A nanobody against a bacterial YlxP-like protein

The target was a bacterial YlxP-like protein, with this sequence: MVIGSIVLDLYIPHATSLKEKRMIVRSLKEKLKSKFNVSVSEVGNQDLWQSANIAVVFVSPEKRQTEKIMQSIINFVETNFPDIYINIYKELI

The starting binder was this nanobody: QVQLQESGGGLVQAGGSLRLSCAASGTTSSILITGWYRQAPGKEREFVATIIWDGRTFYADSVKGRFTISRDNAKNTVYLQMNSLKPEDTAVYYCAVFLKGSKGYDYWGQGTQVTVSS

Structure prediction before any mutation:
Amino acid sequence: MVIGSIVLDLYIPHATSLKEKRMIVRSLKEKLKSKFNVSVSEVGNQDLWQSANIAVVFVSPEKRQTEKIMQSIINFVETNFPDIYINIYKELI
Amino acid sequence: QVQLQESGGGLVQAGGSLRLSCAASGTTSSILITGWYRQAPGKEREFVATIIWDGRTFYADSVKGRFTISRDNAKNTVYLQMNSLKPEDTAVYYCAVFLKGSKGYDYWGQGTQVTVSS
Repeated sequence: MVIGSIVLDLYIPHATSLKEKRMIVRSLKEKLKSKFNVSVSEVGNQDLWQSANIAVVFVSPEKRQTEKIMQSIINFVETNFPDIYINIYKELI
Repeated sequence: QVQLQESGGGLVQAGGSLRLSCAASGTTSSILITGWYRQAPGKEREFVATIIWDGRTFYADSVKGRFTISRDNAKNTVYLQMNSLKPEDTAVYYCAVFLKGSKGYDYWGQGTQVTVSS
């Protein structure tokens, strides 16, 4: 059993309020959950409303499949949210 | 303990220039995002400028063409060059940072006063 963990640091240049950021982040979370079998949550302090941090976690039977799923998630986010700037941290546990 | 120190504020005549600095100390982590924000008395805090991990910059419409954000990664310091200052730029200026490896927690400075006289 391997746990895949991805932390996405997001910068959203067009978010002008906490409400706008929440709407954009909710859309990202829902699309991830719709496409992948993952748990998704916001983490950390959110006073910087153009910034958000998202944790994506899933369980997989083996390391190689976990790495493939992680890459698929990354590709999906980069393709479907080209106007959001994303910094990515990956971890296998 | 992460600490942010803003500096470079002061009193300046309209049309003048100031350069603000935001230095991070108490950490060896790289700055991923730095934002400058300002708040005038009785008004809500507003966005001024941001620089992110790949060096891209973003500005509020009210400061585009007059303000420039830049970064010195070796010093963990971000600068805001403010040119062609106007009385409406009068505010307390805050920097805020997000560091690599933090749990999504941002840090704020105590602010530096900028006063632009007509």

Residues are numbered sequentially along each chain, not by an antibody scheme. Every structure and binding effect here was computed, and none was measured.

The target site comprised strand residues D9, L10, Y11, S51, Y85, I86, N87 and Y89, with P13 and the stretch N45 to Q50 in loops. The starting nanobody, our first working design, could not be placed on the target with confidence.

Mutant 1. K100→N and Y105→G, both in CDR3, were predicted to bind far better than the start, and became the working design. Binder N100 now grazed target D9 and N53, while binder G105 skimmed target G44 to Q46 and N53. Such light contacts hardly explained the gain; perhaps shedding bulk let the loop settle.

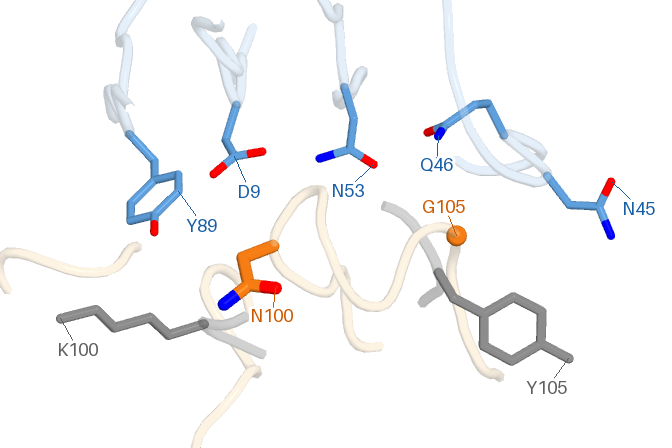
Y105→G and K100→N near target D9, N45, Q46 and N53, with old side chains gray, new ones orange and target residues blue. These views use one predicted model apiece and draw its polar contacts as dashes; some don't hold up in repeat predictions, and the text doesn't count them.

Mutant 2. With T34→S in CDR1 and F98→V in CDR3, predicted affinity rose, and both were kept. Position 34 had no lasting target contact either way. Binder F98 had rested against target Q46, L48 and S51 to N53, whereas valine only brushed Q46, L48 and S51. Binder G101 lost a backbone hydrogen bond to target D9, but binder D106 gained contact with target Q46 and a hydrogen bond to the L48 backbone. The smaller residue may have let CDR3 reseat.

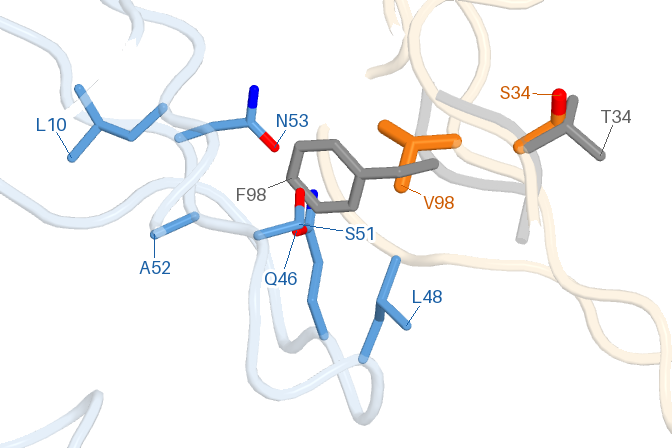
F98→V and T34→S, with target Q46, L48, S51 and N53.

Mutant 3. R56→K and F58→R in CDR2, with A96→F in CDR3, were expected to make a much looser partner. No reliable pose emerged. Binder R56 had leaned on target Y85, binder F58 on target Y11, P13 and Y85, and binder A96 had just reached target L48. Putting a charge against that ring-rich patch was one plausible cost.

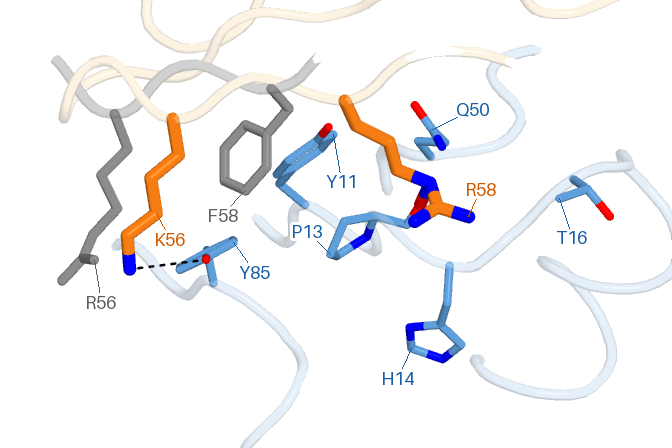
F58→R and R56→K near target Y11, P13 and Y85.

Mutant 4. F58→M with G105→K came out far behind the working design in prediction, and could not be placed confidently. Methionine kept hydrophobicity but lacked the flat ring that had met target Y11, P13 and Y85, and lysine may have crowded target G44 to Q46.

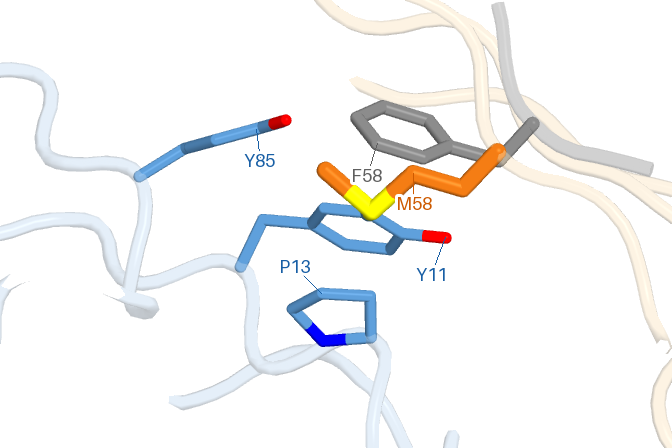
F58→M beside target Y11, P13 and Y85.

Mutant 5. L32→F in CDR1, R56→P and D106→E seemed, in the model, to strongly disfavor complex formation. Yet binder F32 reached beyond target D9 to L10 and N87, binder P56 still met target Y85, and binder E106 added hydrogen bonds to target N45 and Q46. Binder W53, however, lost target Y11, suggesting that the new contacts came at the expense of the aromatic patch.

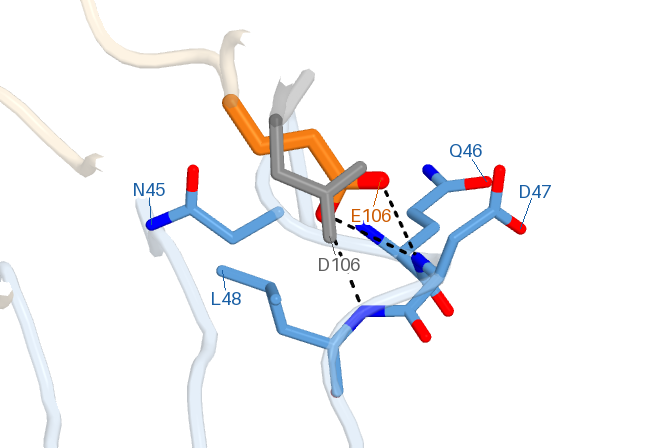
D106→E beside target N45, Q46, D47 and L48.

Mutant 6. For R56→E, G104→R and G105→A, the computed interface was much worse. Binder E56 hydrogen-bonded to target Y85, and binder R104 formed a salt bridge with target D9, where glycine had only skimmed the surface. But binder A105 lost steady contact, and two hydrogen bonds vanished: binder Y37 to target Q50, and binder D106 to the target L48 backbone. The new charge pair apparently could not compensate.

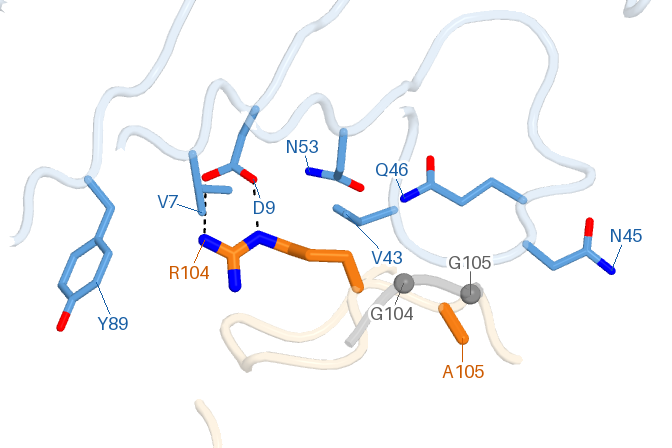
G104→R and G105→A near target V7, D9, N45 and Q46.

Mutant 7. I33→G, I52→L and R56→K fell far below the working design in predicted binding, with no trustworthy pose. Binder I33 and I52 had both pressed against target Y11, and binder I52 and R56 against target Y85. Removing one side chain and reshaping two probably loosened the fit around these tyrosines.

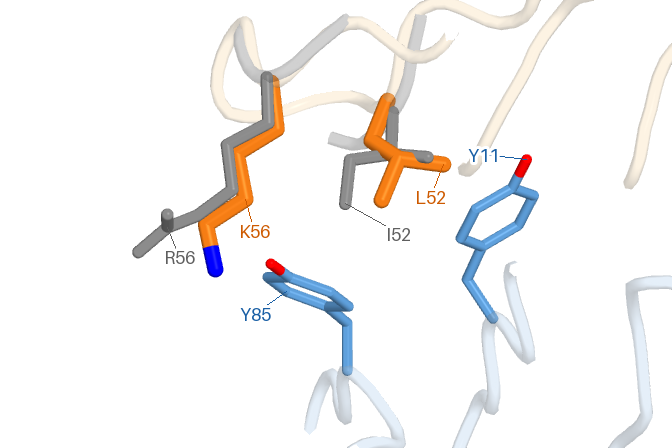
I52→L and R56→K overlaid on the earlier pose, with target Y11 and Y85.

Mutant 8. With T50→A and F58→Y, both in CDR2, predicted affinity dropped sharply and the pose became uncertain. Alanine could not supply binder T50's hydrogen bond to target Y11, and tyrosine added a hydroxyl where binder F58 had fitted against target Y11, P13 and Y85. Either could have been responsible.

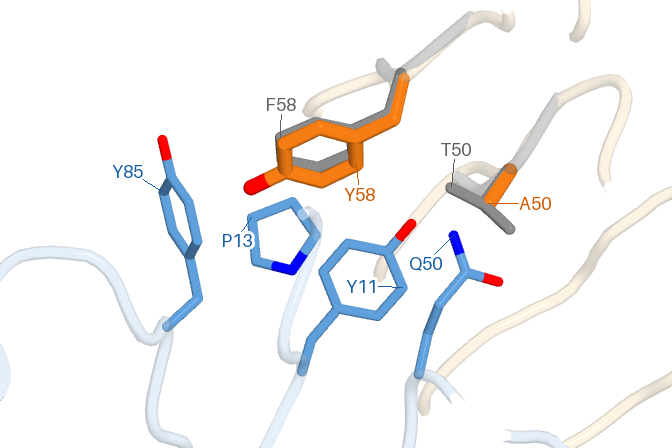
F58→Y and T50→A overlaid on the earlier pose, with target Y11, P13, Q50 and Y85.

Mutant 9. L32→M, I33→F and R56→P were modelled as a far looser partner, without a dependable pose. The original residues had touched target D9, Y11 and Y85, respectively. All three replacements were nonpolar, so hydrophobicity alone did not seem to suffice.

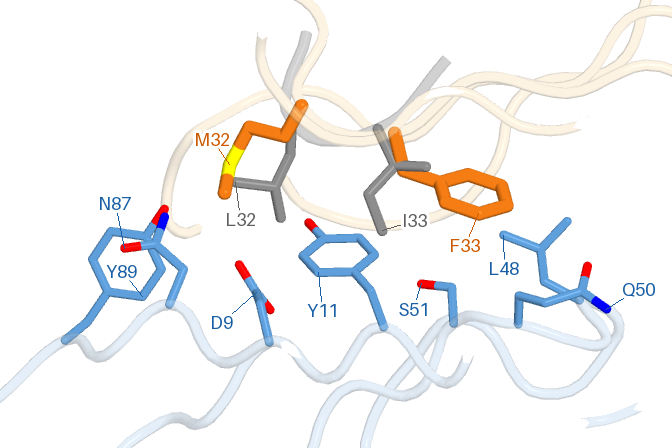
I33→F and L32→M near target D9, Y11, S51 and N87.

Mutant 10. G105→K with D106→S was expected to finish well behind the working design, and its placement was unresolved. Binder D106 had hydrogen-bonded to the backbone of target D47 and L48, despite the like charge on D47. Serine removed that repulsion but may have been too short for those bonds, while lysine again added bulk at 105.

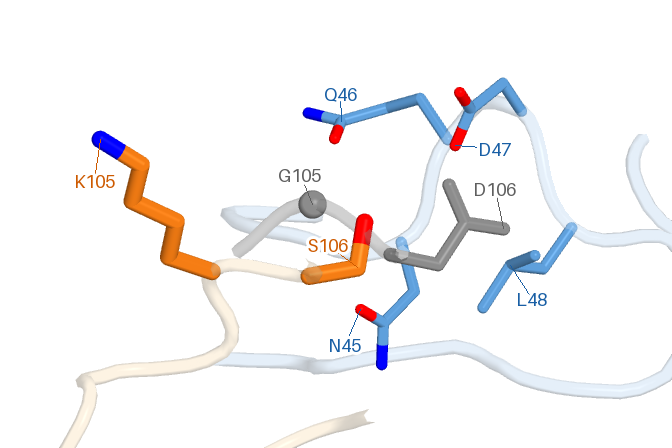
D106→S and G105→K near target N45 to L48.

Mutant 11. L32→W, I33→M and I52→V appeared to work heavily against the predicted complex, leaving no convincing pose. Tryptophan added bulk where leucine had met target D9, and both binder isoleucines against target Y11 were replaced, possibly spoiling a close fit.

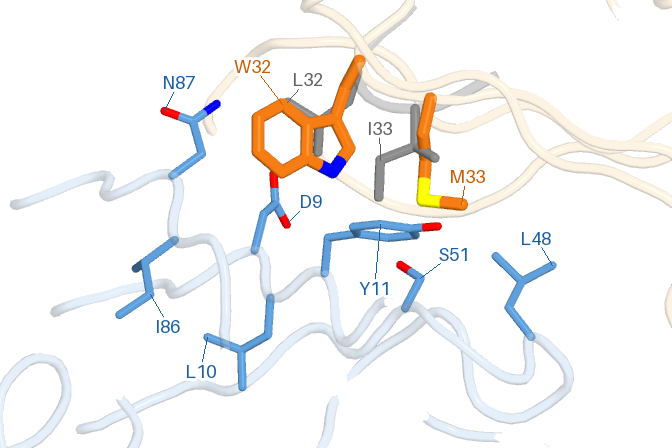
L32→W and I33→M near target D9, L10, Y11 and N87.

Mutant 12. For R56→H and F58→D, the modelled interface was far poorer. Binder H56 gained a hydrogen bond to target Y85, and binder D58 one to target Y11. But position 58 gave up target P13 and Y85, binder T50 lost its bond to target Y11, and binder Y37 left target W49. New polar bonds seemed a poor trade for ring contacts.

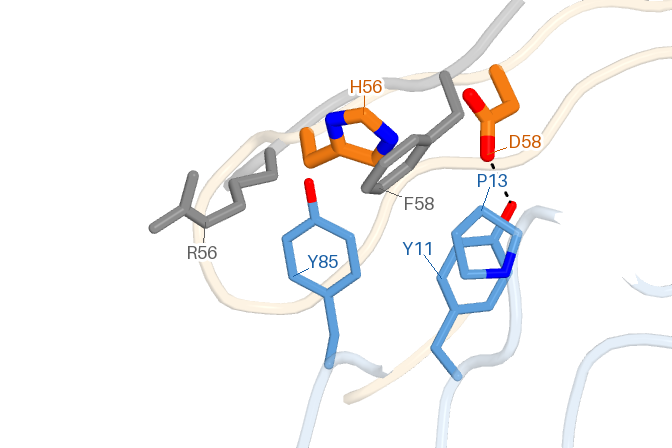
F58→D and R56→H beside target Y11, P13 and Y85.

Mutant 13. I33→L with T50→L ranked far below the working design in predicted binding. Binder residue 33 moved from target Y11 to S51, and binder L50 still touched target Y11 but could not hydrogen-bond to it. Binder W53 picked up target L10 while binder F58 lost target P13, suggesting a shifted fit.

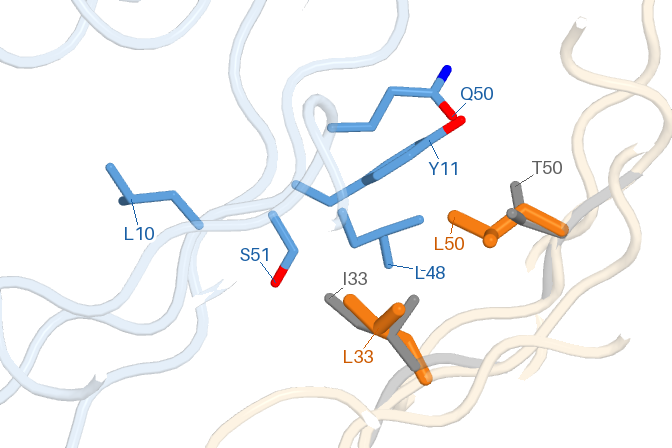
I33→L and T50→L near target L10, Y11, Q50 and S51.

Mutant 14. With T50→S and G105→P, much of the predicted affinity was lost, along with any clear pose. Serine kept the hydroxyl but dropped a methyl beside target Y11. Proline may have denied CDR3 the backbone shape that glycine allowed near target G44 to Q46.

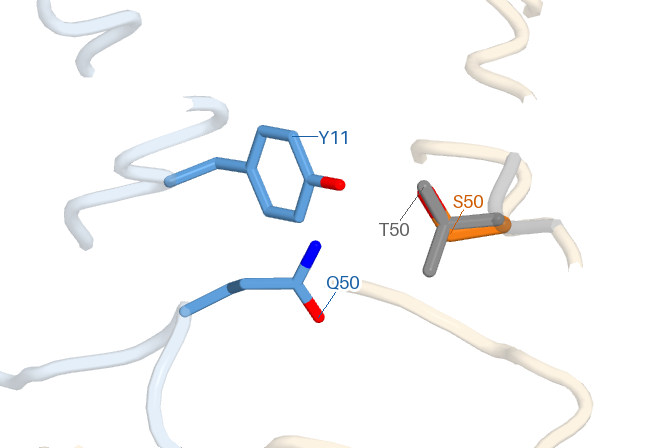
T50→S overlaid on the earlier pose, with target Y11 and Q50.

Mutant 15. L32→F with R56→K was predicted to make a much weaker partner. Binder F32 again added target L10 and N87 to its D9 contact, and binder K56 stayed against target Y85. The contacts did not explain the loss.

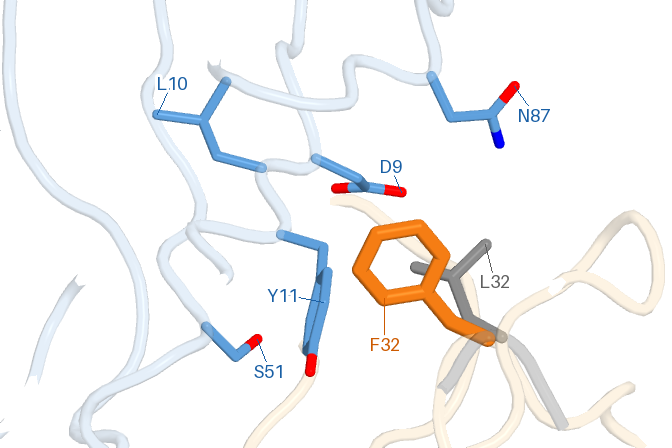
L32→F near target D9, L10, Y11 and N87.

Mutant 16. L32→V, G104→E and D106→N were computed to trail the working design by a wide margin. Binder V32 kept target D9, and binder E104 and N106 made backbone hydrogen bonds with target N45. N106 also bonded to target D47, without the charge repulsion, but lost the bond to the target L48 backbone. That loss may have outweighed the additions.

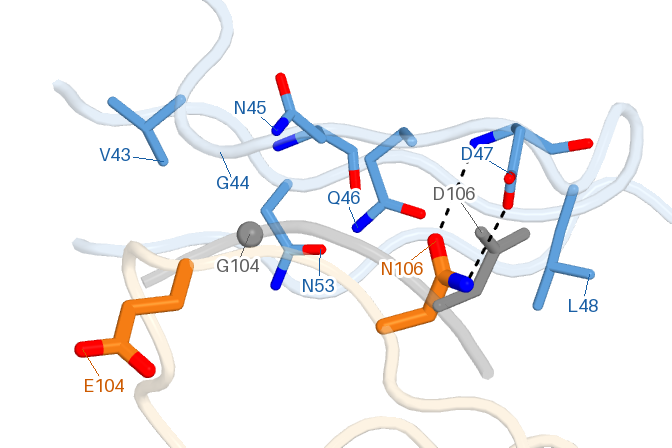
D106→N and G104→E near target G44 to L48.

Mutant 17. A96→G, G105→I and D106→R seemed to greatly hinder the modelled complex, and no firm pose remained. Binder A96 had lightly touched target L48. Arginine might have complemented target D47, but it could not accept backbone hydrogen bonds as aspartate could, and isoleucine may have crowded target G44 to Q46.

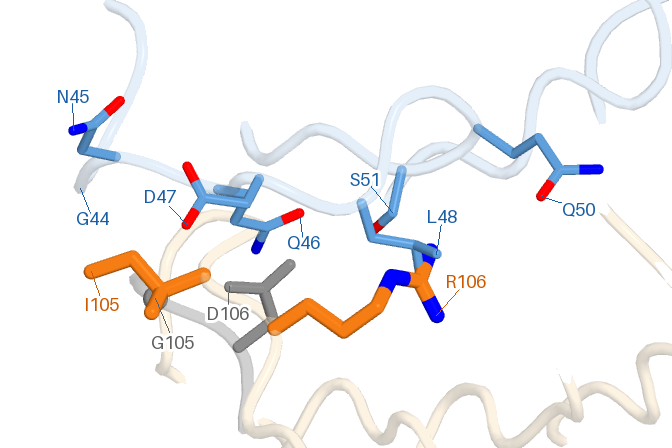
D106→R and G105→I overlaid on the earlier pose, with target G44 to L48.

Mutant 18. For T28→I in CDR1, with G101→R and G104→Y in CDR3, the predicted interface was better, and all three were kept. Binder R101 lay against target Y89, where glycine had made no lasting contact. Binder Y104 only grazed target N45, a narrower reach than glycine's, and position 28 stayed off the target. Arginine against an aromatic ring was a plausible source of the gain, though it was never tried alone.

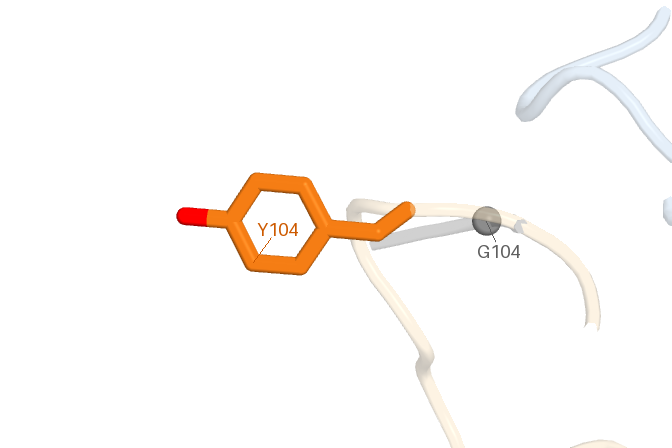
G104→Y with the previous binder overlaid on the mutant's pose, and no target residue close enough to draw.

Mutant 18 was the best design overall, with a confidently modelled interface and far better predicted binding than the start. It carried T28→I, T34→S, F98→V, K100→N, G101→R, G104→Y and Y105→G.

Its sequence was: QVQLQESGGGLVQAGGSLRLSCAASGTISSILISGWYRQAPGKEREFVATIIWDGRTFYADSVKGRFTISRDNAKNTVYLQMNSLKPEDTAVYYCAVVLNRSKYGDYWGQGTQVTVSS

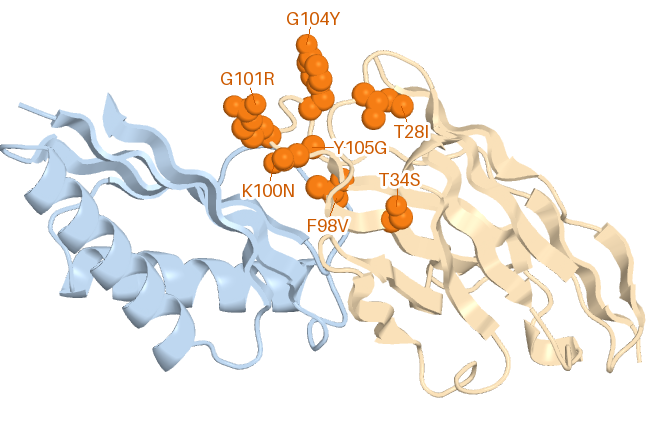
The final complex, with the target pale blue, the binder pale orange and side chains that differ from the start as orange spheres.

So what did this target want? Mutations always came in groups, so preferences at single positions remain inferences. The predictions favored close-fitting binder side chains around target Y11, P13 and Y85: isoleucines at 33 and 52, aromatic W53 and F58, R56 against target Y85, and T50 with its hydrogen bond to target Y11. Along the strands, they favored binder L32 against target D9 and binder R101 against target Y89.

At the target's N45 to Q50 loop, they favored binder D106 bonding to the backbone, with compact V98 and G105 nearby. Binder framework aromatics Y37, F47 and W108 covered target L48 to Q50, with Y37 hydrogen-bonding to Q50.

The predictions argued against adding a side chain at binder 105, replacing binder D106 to relieve its charge repulsion, and reshaping the residues around target Y11, even conservatively. Extra hydrogen bonds or a salt bridge brought no predicted benefit in mutants that gave up these established contacts.